# Tuning an antibody Fv against a Sphingomonadaceae monooxygenase

A tryptophan sits on one of the helices that make up this site, near a lysine, a glutamate and several greasy side chains. The target is an antibiotic biosynthesis monooxygenase from Sphingomonadaceae, possibly just one domain of it.

Target: MHEKLIEHSHIVIKDGQAERYIELFPTFRDIFFSHPGAVSLRLLRDKAVENAFVCAMEWESAASKQLLIKSPEIKAWMEIFWPLVGNEKNSYFEDVG

Starting Fv: VH: QVQLQQSGGGSVKPGGSLKLSCSASGFTYKTYIDSWVRQTPEKRLEWVASMLPGGIIRYPDTVKGRFTISRDTVKNIVYLQMSSLRSEDTAMYYCVREVGYDDYWGQGTTVTVSS VL: DVLLTQTPLSLPVSLGEQASISCRSSQSLSSGSSFYYFEWYLQKPGQSPKLLIYKEGIRASGVPDRFSGSGSGTDFTLKISRVEAEDLGIYYCFQYFPGRYTFGGGTKLEIK

Computed backbone of the complex, before any changes:
Amino acid sequence: MHEKLIEHSHIVIKDGQAERYIELFPTFRDIFFSHPGAVSLRLLRDKAVENAFVCAMEWESAASKQLLIKSPEIKAWMEIFWPLVGNEKNSYFEDVG
Amino acid sequence: QVQLQQSGGGSVKPGGSLKLSCSASGFTYKTYIDSWVRQTPEKRLEWVASMLPGGIIRYPDTVKGRFTISRDTVKNIVYLQMSSLRSEDTAMYYCVREVGYDDYWGQGTTVTVSS
Amino acid sequence: DVLLTQTPLSLPVSLGEQASISCRSSQSLSSGSSFYYFEWYLQKPGQSPKLLIYKEGIRASGVPDRFSGSGSGTDFTLKISRVEAEDLGIYYCFQYFPGRYTFGGGTKLEIK
């Protein structure tokens, strides 16, 4: 049995770049769902903390994520995404409900 | 079967130019990265160019402004145009294609820059 | 630029011995998630380099399980549990942190 991977990426975007990130996010969404094992994806904007987002991701397994992050598409995404990022931290979850 | 076949190497004097070619065949995947990596006579590997999906191109400072990676998508050929060549550009040049979850390397083409 | 320093430069071994190769990065290669922008390549005599291990320690297709990789952001280690003749060649570490990519100087694995 393989275990689902639930990951929240907590992203603080550089000042003045938040709307640019939102505009580019559909590009990441298309990549994410084009690879096997993609389950769900949400981009959430914090209402209280400026430039703060959570990218909530779910894969069927850790192996599914590994295939995505090896891909040429994600390497290209990182070249345009990384310059926008001030800070990033990831949290991992177990489904207990 | 996939293949990267290289051509266009040779000897040139400092300040000269060469254009390397890398013919790709047998690839069916639509998204890929093309790169050039060189190996010096001392066996050091150096990345010199990449063309990523979405038109993103990257070079290290050592070759920026002198080398240009380009692609003919009809002929499926990747090029490295080299100008203002220096003796330290002497190396075996490999083209590399990353496709899906694998990488493929050409056979290598020797470039010698000497007086 | 991110500097990768490999040690040792030359590693003589007897067949069947364990081998360990180190690579140190001048900056963290962590993605902020469960992987690193880091790979190991092997170039056997007369061949092009080939991907051996990507990220921290995931073996590429066809790579025997006697190869293992580990790391902690700036310090990475490749281990071979029992060296075979087909393992001889030059090992390179590689980083691809967004922006610019670099290789380590190489470690030549050779028979004592």

The structures were predicted and the binding changes computed from them, so nothing here was measured. Numbering runs sequentially along each chain. Binder residues always carry VH or VL, and bare residues belong to the target. Each mutant was made from, and compared with, the best design so far.

## 1. VH L52Y, VL Y96W

VH L52, in CDR-H2, rested on K75 and A76, and VL Y96, in CDR-L3, lay against K75. This mutant's engagement with the target likely intensified, and both substitutions were kept.

VH Y52 additionally reached E79, while VL W96 added I69 and K70. The larger aromatic surfaces probably covered more of the helices, including the greasy stems of the lysines.

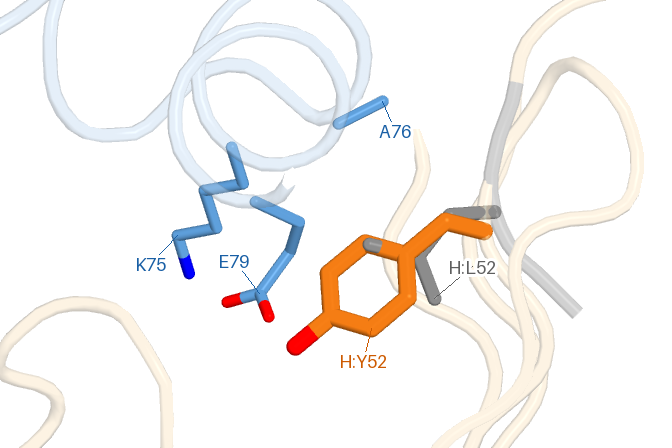
VH L52Y beside K75, A76 and E79, with the old side chain gray, the new one orange and target residues blue. Only one of the repeated predictions is pictured each time, with dashes for its possible hydrogen bonds; the description keeps to bonds found in a majority of the models.

## 2. VH T31D, VH Y32S

In CDR-H1, VH T31 leaned on E73 and VH Y32 grazed P72. The mutant's predicted grip was far looser than before.

No reliable pose emerged. An aspartate beside E73 may have been repelled, and losing the tyrosine ring may have unsettled the loop.

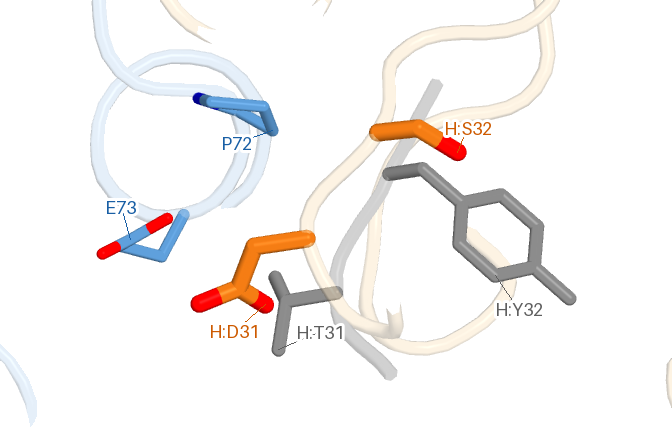
VH T31D and VH Y32S with P72 and E73.

## 3. VL S30P, VL Y36T, VL E56Y

None of these residues, two in CDR-L1 and one in CDR-L2, had a lasting target contact. The way I saw it, the trio was a predicted gain for binding, and all three were carried forward.

VL P30 settled against W82, VL Y56 met A62 and Q66, and VL T36 brushed I69. VL S33 also reached W82, and VH Y52 gained a hydrogen bond to E79. Proline stacks well on tryptophan, so putting idle positions to work plausibly helped.

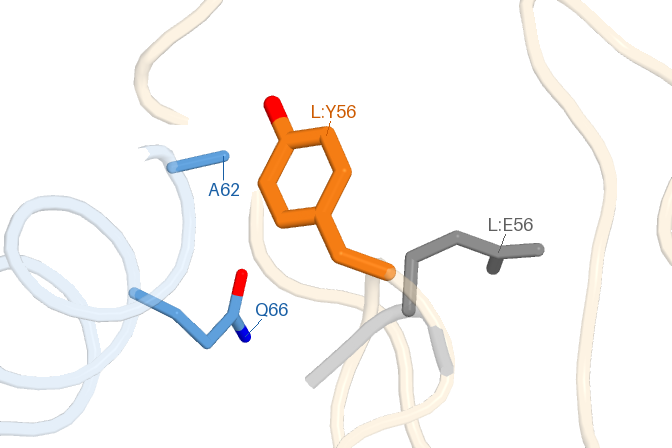
VL E56Y with A62 and Q66.

## 4. VH R58G, VH E98D

VH R58 formed a salt bridge with E79, and VH E98, in CDR-H3, formed one with K75. Now, when it came to this pair, modelled binding got much worse.

VH D98 still bridged to K75, but VH G58 had no side chain to offer E79. That missing charge pair was my main suspect, although contacts with H35 and W82 also disappeared.

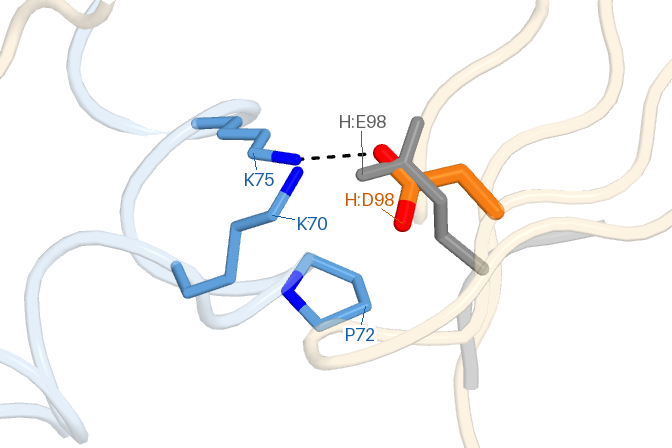
VH E98D with K70, P72 and K75.

## 5. VH Y32H, VH D102Y, VL G32A

VH Y32 and VH D102 only skimmed P72 and K70, respectively, while the backbone of VL G32 hydrogen-bonded to N90. The mutant's engagement likely faded.

VH H32 still skimmed P72, VH Y102 found no partner, and VL A32 lost the bond to N90. Glycine may have allowed a backbone shape that alanine resisted.

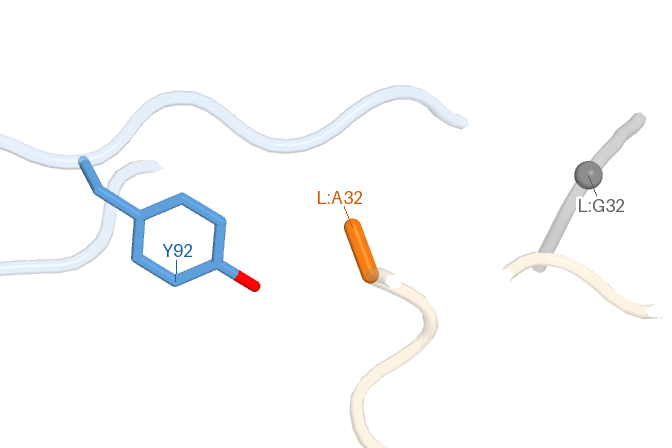
VL G32A near Y92.

## 6. VH I56D, VL T36S, VL Y37R

VH I56 lay against E79 and I80, VL T36 brushed I69, and VL Y37 covered Q66, I69 and K70. The computed grip was far looser than before.

The model could not place this mutant with confidence. Aspartate near E79 and arginine near K70 would each trade nonpolar contact for like-charge repulsion, so either might have been responsible.

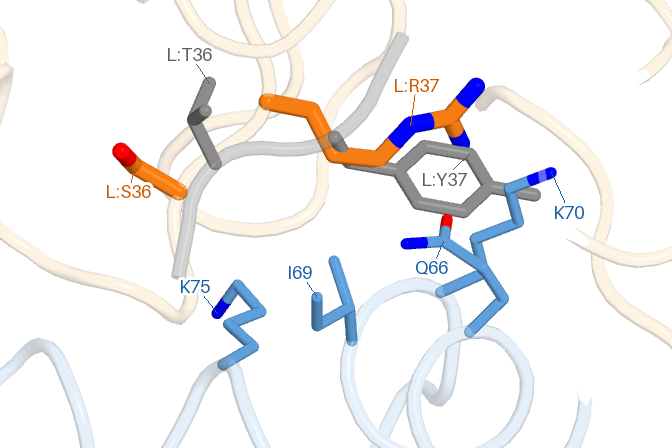
VL Y37R and VL T36S with Q66, I69, K70 and K75.

## 7. VH Y52R, VH G100E, VL P98Y

VH Y52 spanned K75, A76 and E79, VH G100 lightly touched K70, S71 and P72, and VL P98 nestled against M78 and W82. To my eye, these substitutions were a heavy predicted loss.

There was no dependable pose to inspect. Arginine would have brought positive charge next to K75, and replacing glycine and proline with bigger residues could have distorted both CDR3 loops.

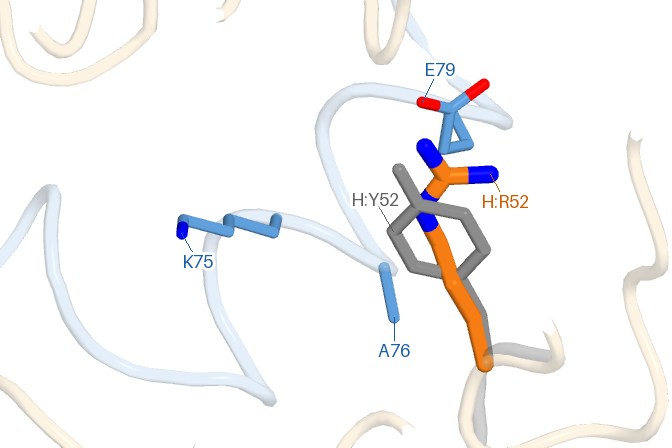
VH Y52R with K75, A76 and E79.

## 8. VH P53E, VL F35Y

VH P53 touched A76. VL F35, which initially met only I69, by now sat in a pocket formed by F28, M57, W59, K65, L68, I69, I74 and M78. With this pair, predicted binding got much worse.

The pose became uncertain. Burying a hydroxyl in a mostly oily pocket is costly, but a glutamate facing the helix that carries E73 and E79 could also have hurt.

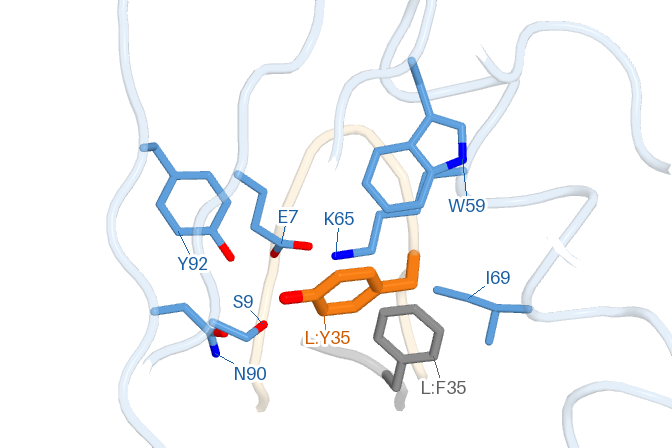
VL F35Y with E7, S9, W59, K65, I69, N90 and Y92.

## 9. VH Y52F, VH D102F, VL R100T

The hydroxyl of VH Y52 could bond to E79, VH D102 grazed K70, and VL R100 had no regular partner. The mutant's engagement likely weakened.

VH F52 kept the ring contacts but lost the hydrogen bond, and the other two new residues held nothing. The missing hydroxyl was one plausible cause. However, mutant 5 had also put an aromatic at VH 102 and also slipped.

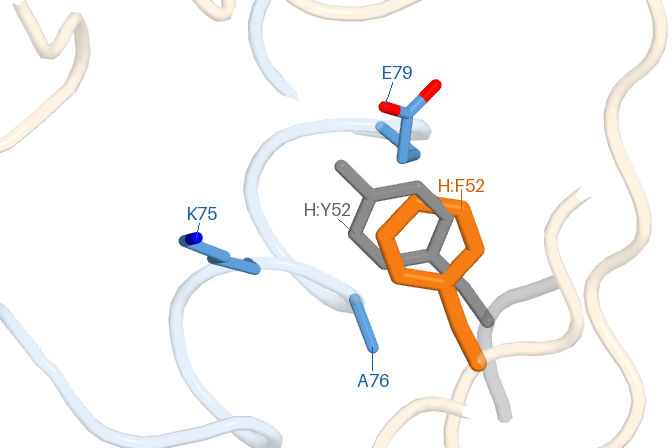
VH Y52F with K75, A76 and E79.

## 10. VL F35V, VL P98W, VL G99Y

VL F35 filled its pocket, VL P98 met M78 and W82, and the backbone of VL G99 bonded to E79. The expected grip was far looser than before.

No convincing complex was found. Valine would have underfilled the pocket, while two big aromatics probably crowded the place where CDR-L3 hugged the helix.

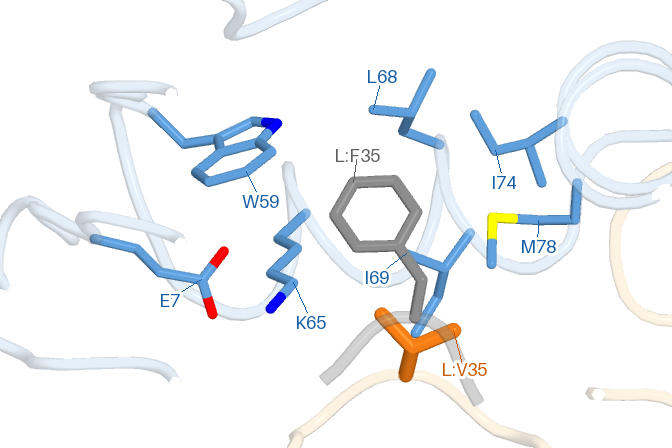
VL F35V with E7, W59, K65, L68, I69, I74 and M78.

## 11. VH I33V, VL F35T, VL W96Y

VH I33 touched P72 and K75, VL F35 occupied the pocket, and VL W96 lay on K75 and M78. I read this set as a large predicted loss.

VL T35 held nothing, and neighboring CDR-L1 contacts with E7, W82 and N90 vanished. VH V33 lost K75, while VL Y96 gave up M78 but bonded to E79. The emptied pocket seemed the likeliest cause, as though the phenylalanine had anchored its whole loop.

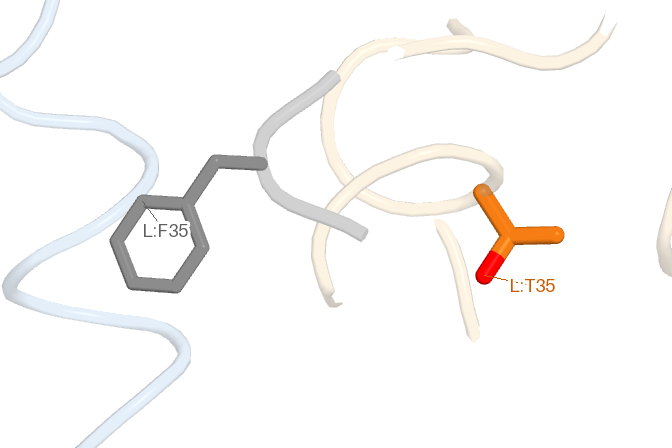
VL F35T, with no target residue drawn.

## 12. VH V99T, VH D103E, VL Y37I

VH V99 and VH D103, in CDR-H3, made only glancing contact with P72 and K70, respectively. VL Y37 covered Q66, I69 and K70. When it came to this trio, modelled binding got better, and all three substitutions were kept.

VH E103 formed a salt bridge with K70, presumably thanks to its extra methylene. VL I37 fitted against I69, K70 and K75, while VH T99 still only grazed P72. Elsewhere, VL Y56 gained a hydrogen bond to K65 and VH Y101 let go of H35.

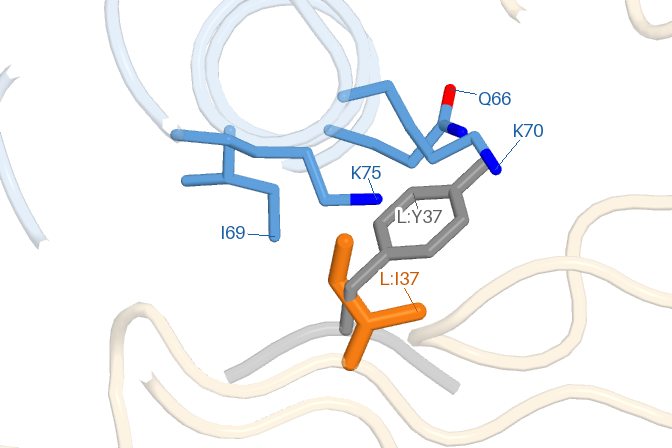
VL Y37I with Q66, I69, K70 and K75.

## 13. VH Y52F, VH G100W, VL G99A

VH Y52 and the VL G99 backbone both bonded to E79, and VH G100 skimmed K70, S71 and P72. The mutant's engagement likely faded sharply.

VL A99 kept its bond, but VH F52 again lost its own. VH W100 reached H35 and S71, while the VH E103 bridge to K70 and the VL P30 contact with W82 disappeared. The bulky tryptophan may have pushed the interface out of position.

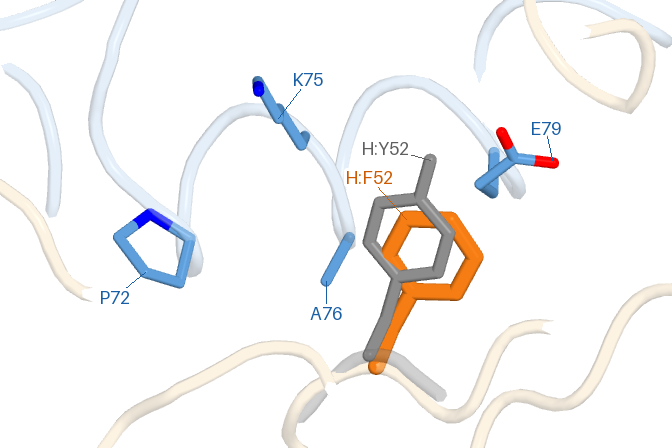
VH Y52F with P72, K75, A76 and E79.

## 14. VH T99V, VL Y56D

VH T99 grazed P72, while VL Y56 touched A62 and hydrogen-bonded to K65. The predicted grip was no tighter or looser than before, and the mutant was not adopted.

VH V99 behaved like the threonine. VL D56 lost the tyrosine's contacts, but VH Y101 regained H35 and K70, perhaps compensating. Neither substituted position looked essential.

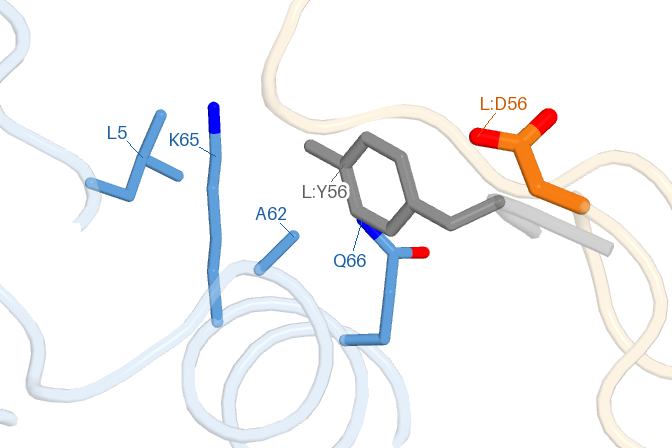
VL Y56D with L5, A62, K65 and Q66.

## 15. VH E103L, VL S34I

VH E103 paired with K70, and VL S34 hydrogen-bonded to E7 and K65. As I saw it, this pair was a predicted loss for binding.

VH L103 made no lasting contact. VL I34 shifted to W82, V85 and E88, with a backbone bond to E88. That new nonpolar contact apparently did not repay the lost salt bridge and serine bonds.

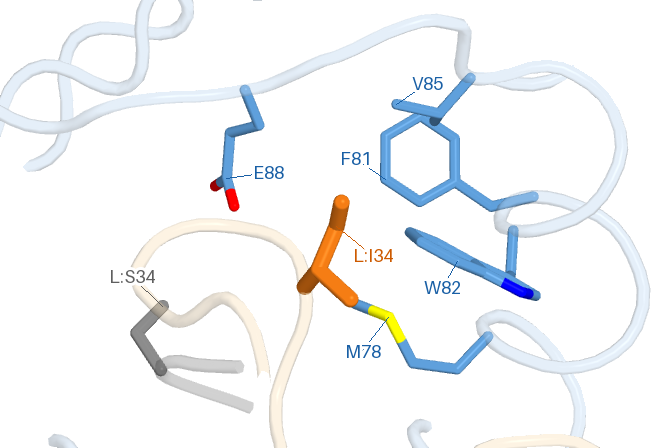
VL S34I with M78, F81, W82, V85 and E88.

## 16. VH E98F, VL S31K, VL I37E

VH E98 bridged to K75, VL S31 bonded to the E88 backbone, and VL I37 lay against I69, K70 and K75. Here, computed binding got much worse.

The Fv adopted a different pose, with VH F98 on Q66, L67 and K70 and both new VL residues disengaged. Removing the partner of K75 and putting a charge beside I69 could each have undermined the earlier arrangement.

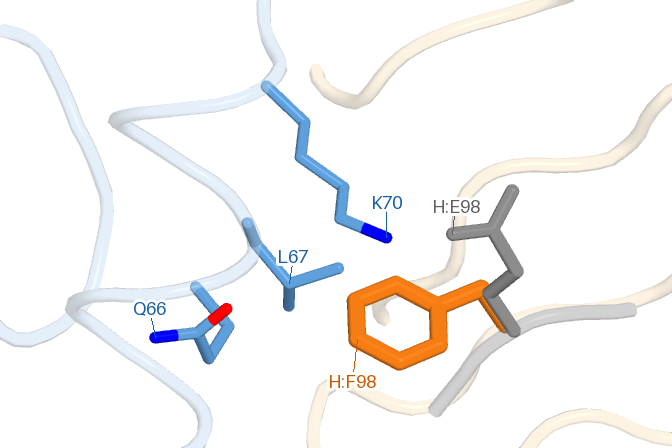
VH E98F with Q66, L67 and K70.

## 17. VH R58K, VL I37Y, VL W96Y

VH R58 held E79 through both a salt bridge and a bond to its backbone. VL I37 touched I69, K70 and K75, and VL W96 touched K75 and M78. The mutant's engagement likely faded a great deal.

VH K58 kept the bridge but lost the backbone bond, VL Y96 lost M78, and VL Y37 hydrogen-bonded to K75. The VH E103 bridge and contacts with W59 and W82 also went. Several small losses may have added up, though the contacts did not fully explain so large a drop.

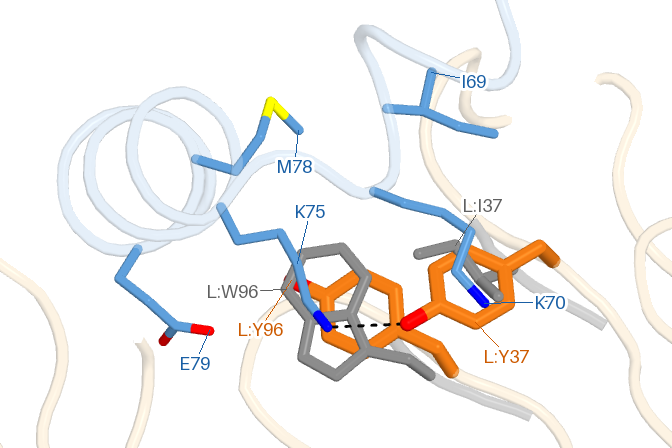
VL I37Y and VL W96Y with I69, K70, K75, M78 and E79.

## The final design and what the target wants

Mutant 12 was the best overall, with a confidently modelled interface and far better predicted binding than the start. It carried L52Y, V99T and D103E in VH, and S30P, Y36T, Y37I, E56Y and Y96W in VL.

Final Fv: VH: QVQLQQSGGGSVKPGGSLKLSCSASGFTYKTYIDSWVRQTPEKRLEWVASMYPGGIIRYPDTVKGRFTISRDTVKNIVYLQMSSLRSEDTAMYYCVRETGYDEYWGQGTTVTVSS VL: DVLLTQTPLSLPVSLGEQASISCRSSQSLPSGSSFTIFEWYLQKPGQSPKLLIYKYGIRASGVPDRFSGSGSGTDFTLKISRVEAEDLGIYYCFQWFPGRYTFGGGTKLEIK

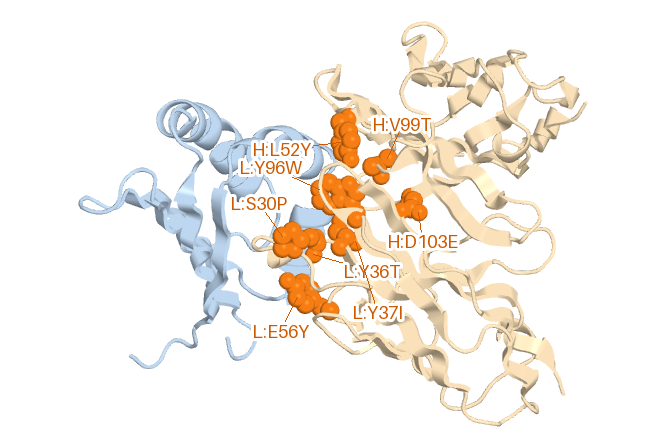
The final complex, with the target pale blue, the binder pale orange and side chains that differ from the start as orange spheres.

Every mutant combined substitutions, so the preferences of individual positions remained inferences. The predictions favored a nonpolar core: phenylalanine at VL 35 in the pocket around W59, isoleucine at VL 37 against I69, tryptophan at VL 96 over K75 and M78, and prolines at VL 30 and VL 98 against W82.

Around that core, they favored matched charges and hydrogen bonds. Glutamates at VH 98 and VH 103 answered K75 and K70, with VL E39 also holding K70. Arginine at VH 58 and tyrosine at VH 52 held E79, and serine at VL 34 bonded to E7 and K65.

The predictions disfavored mutants that put acids near E73 or E79, charge at VL 37, or a smaller or more polar residue at VL 35. The same went for those that enlarged the glycines at VH 100, VL 32 and VL 99, all best left small.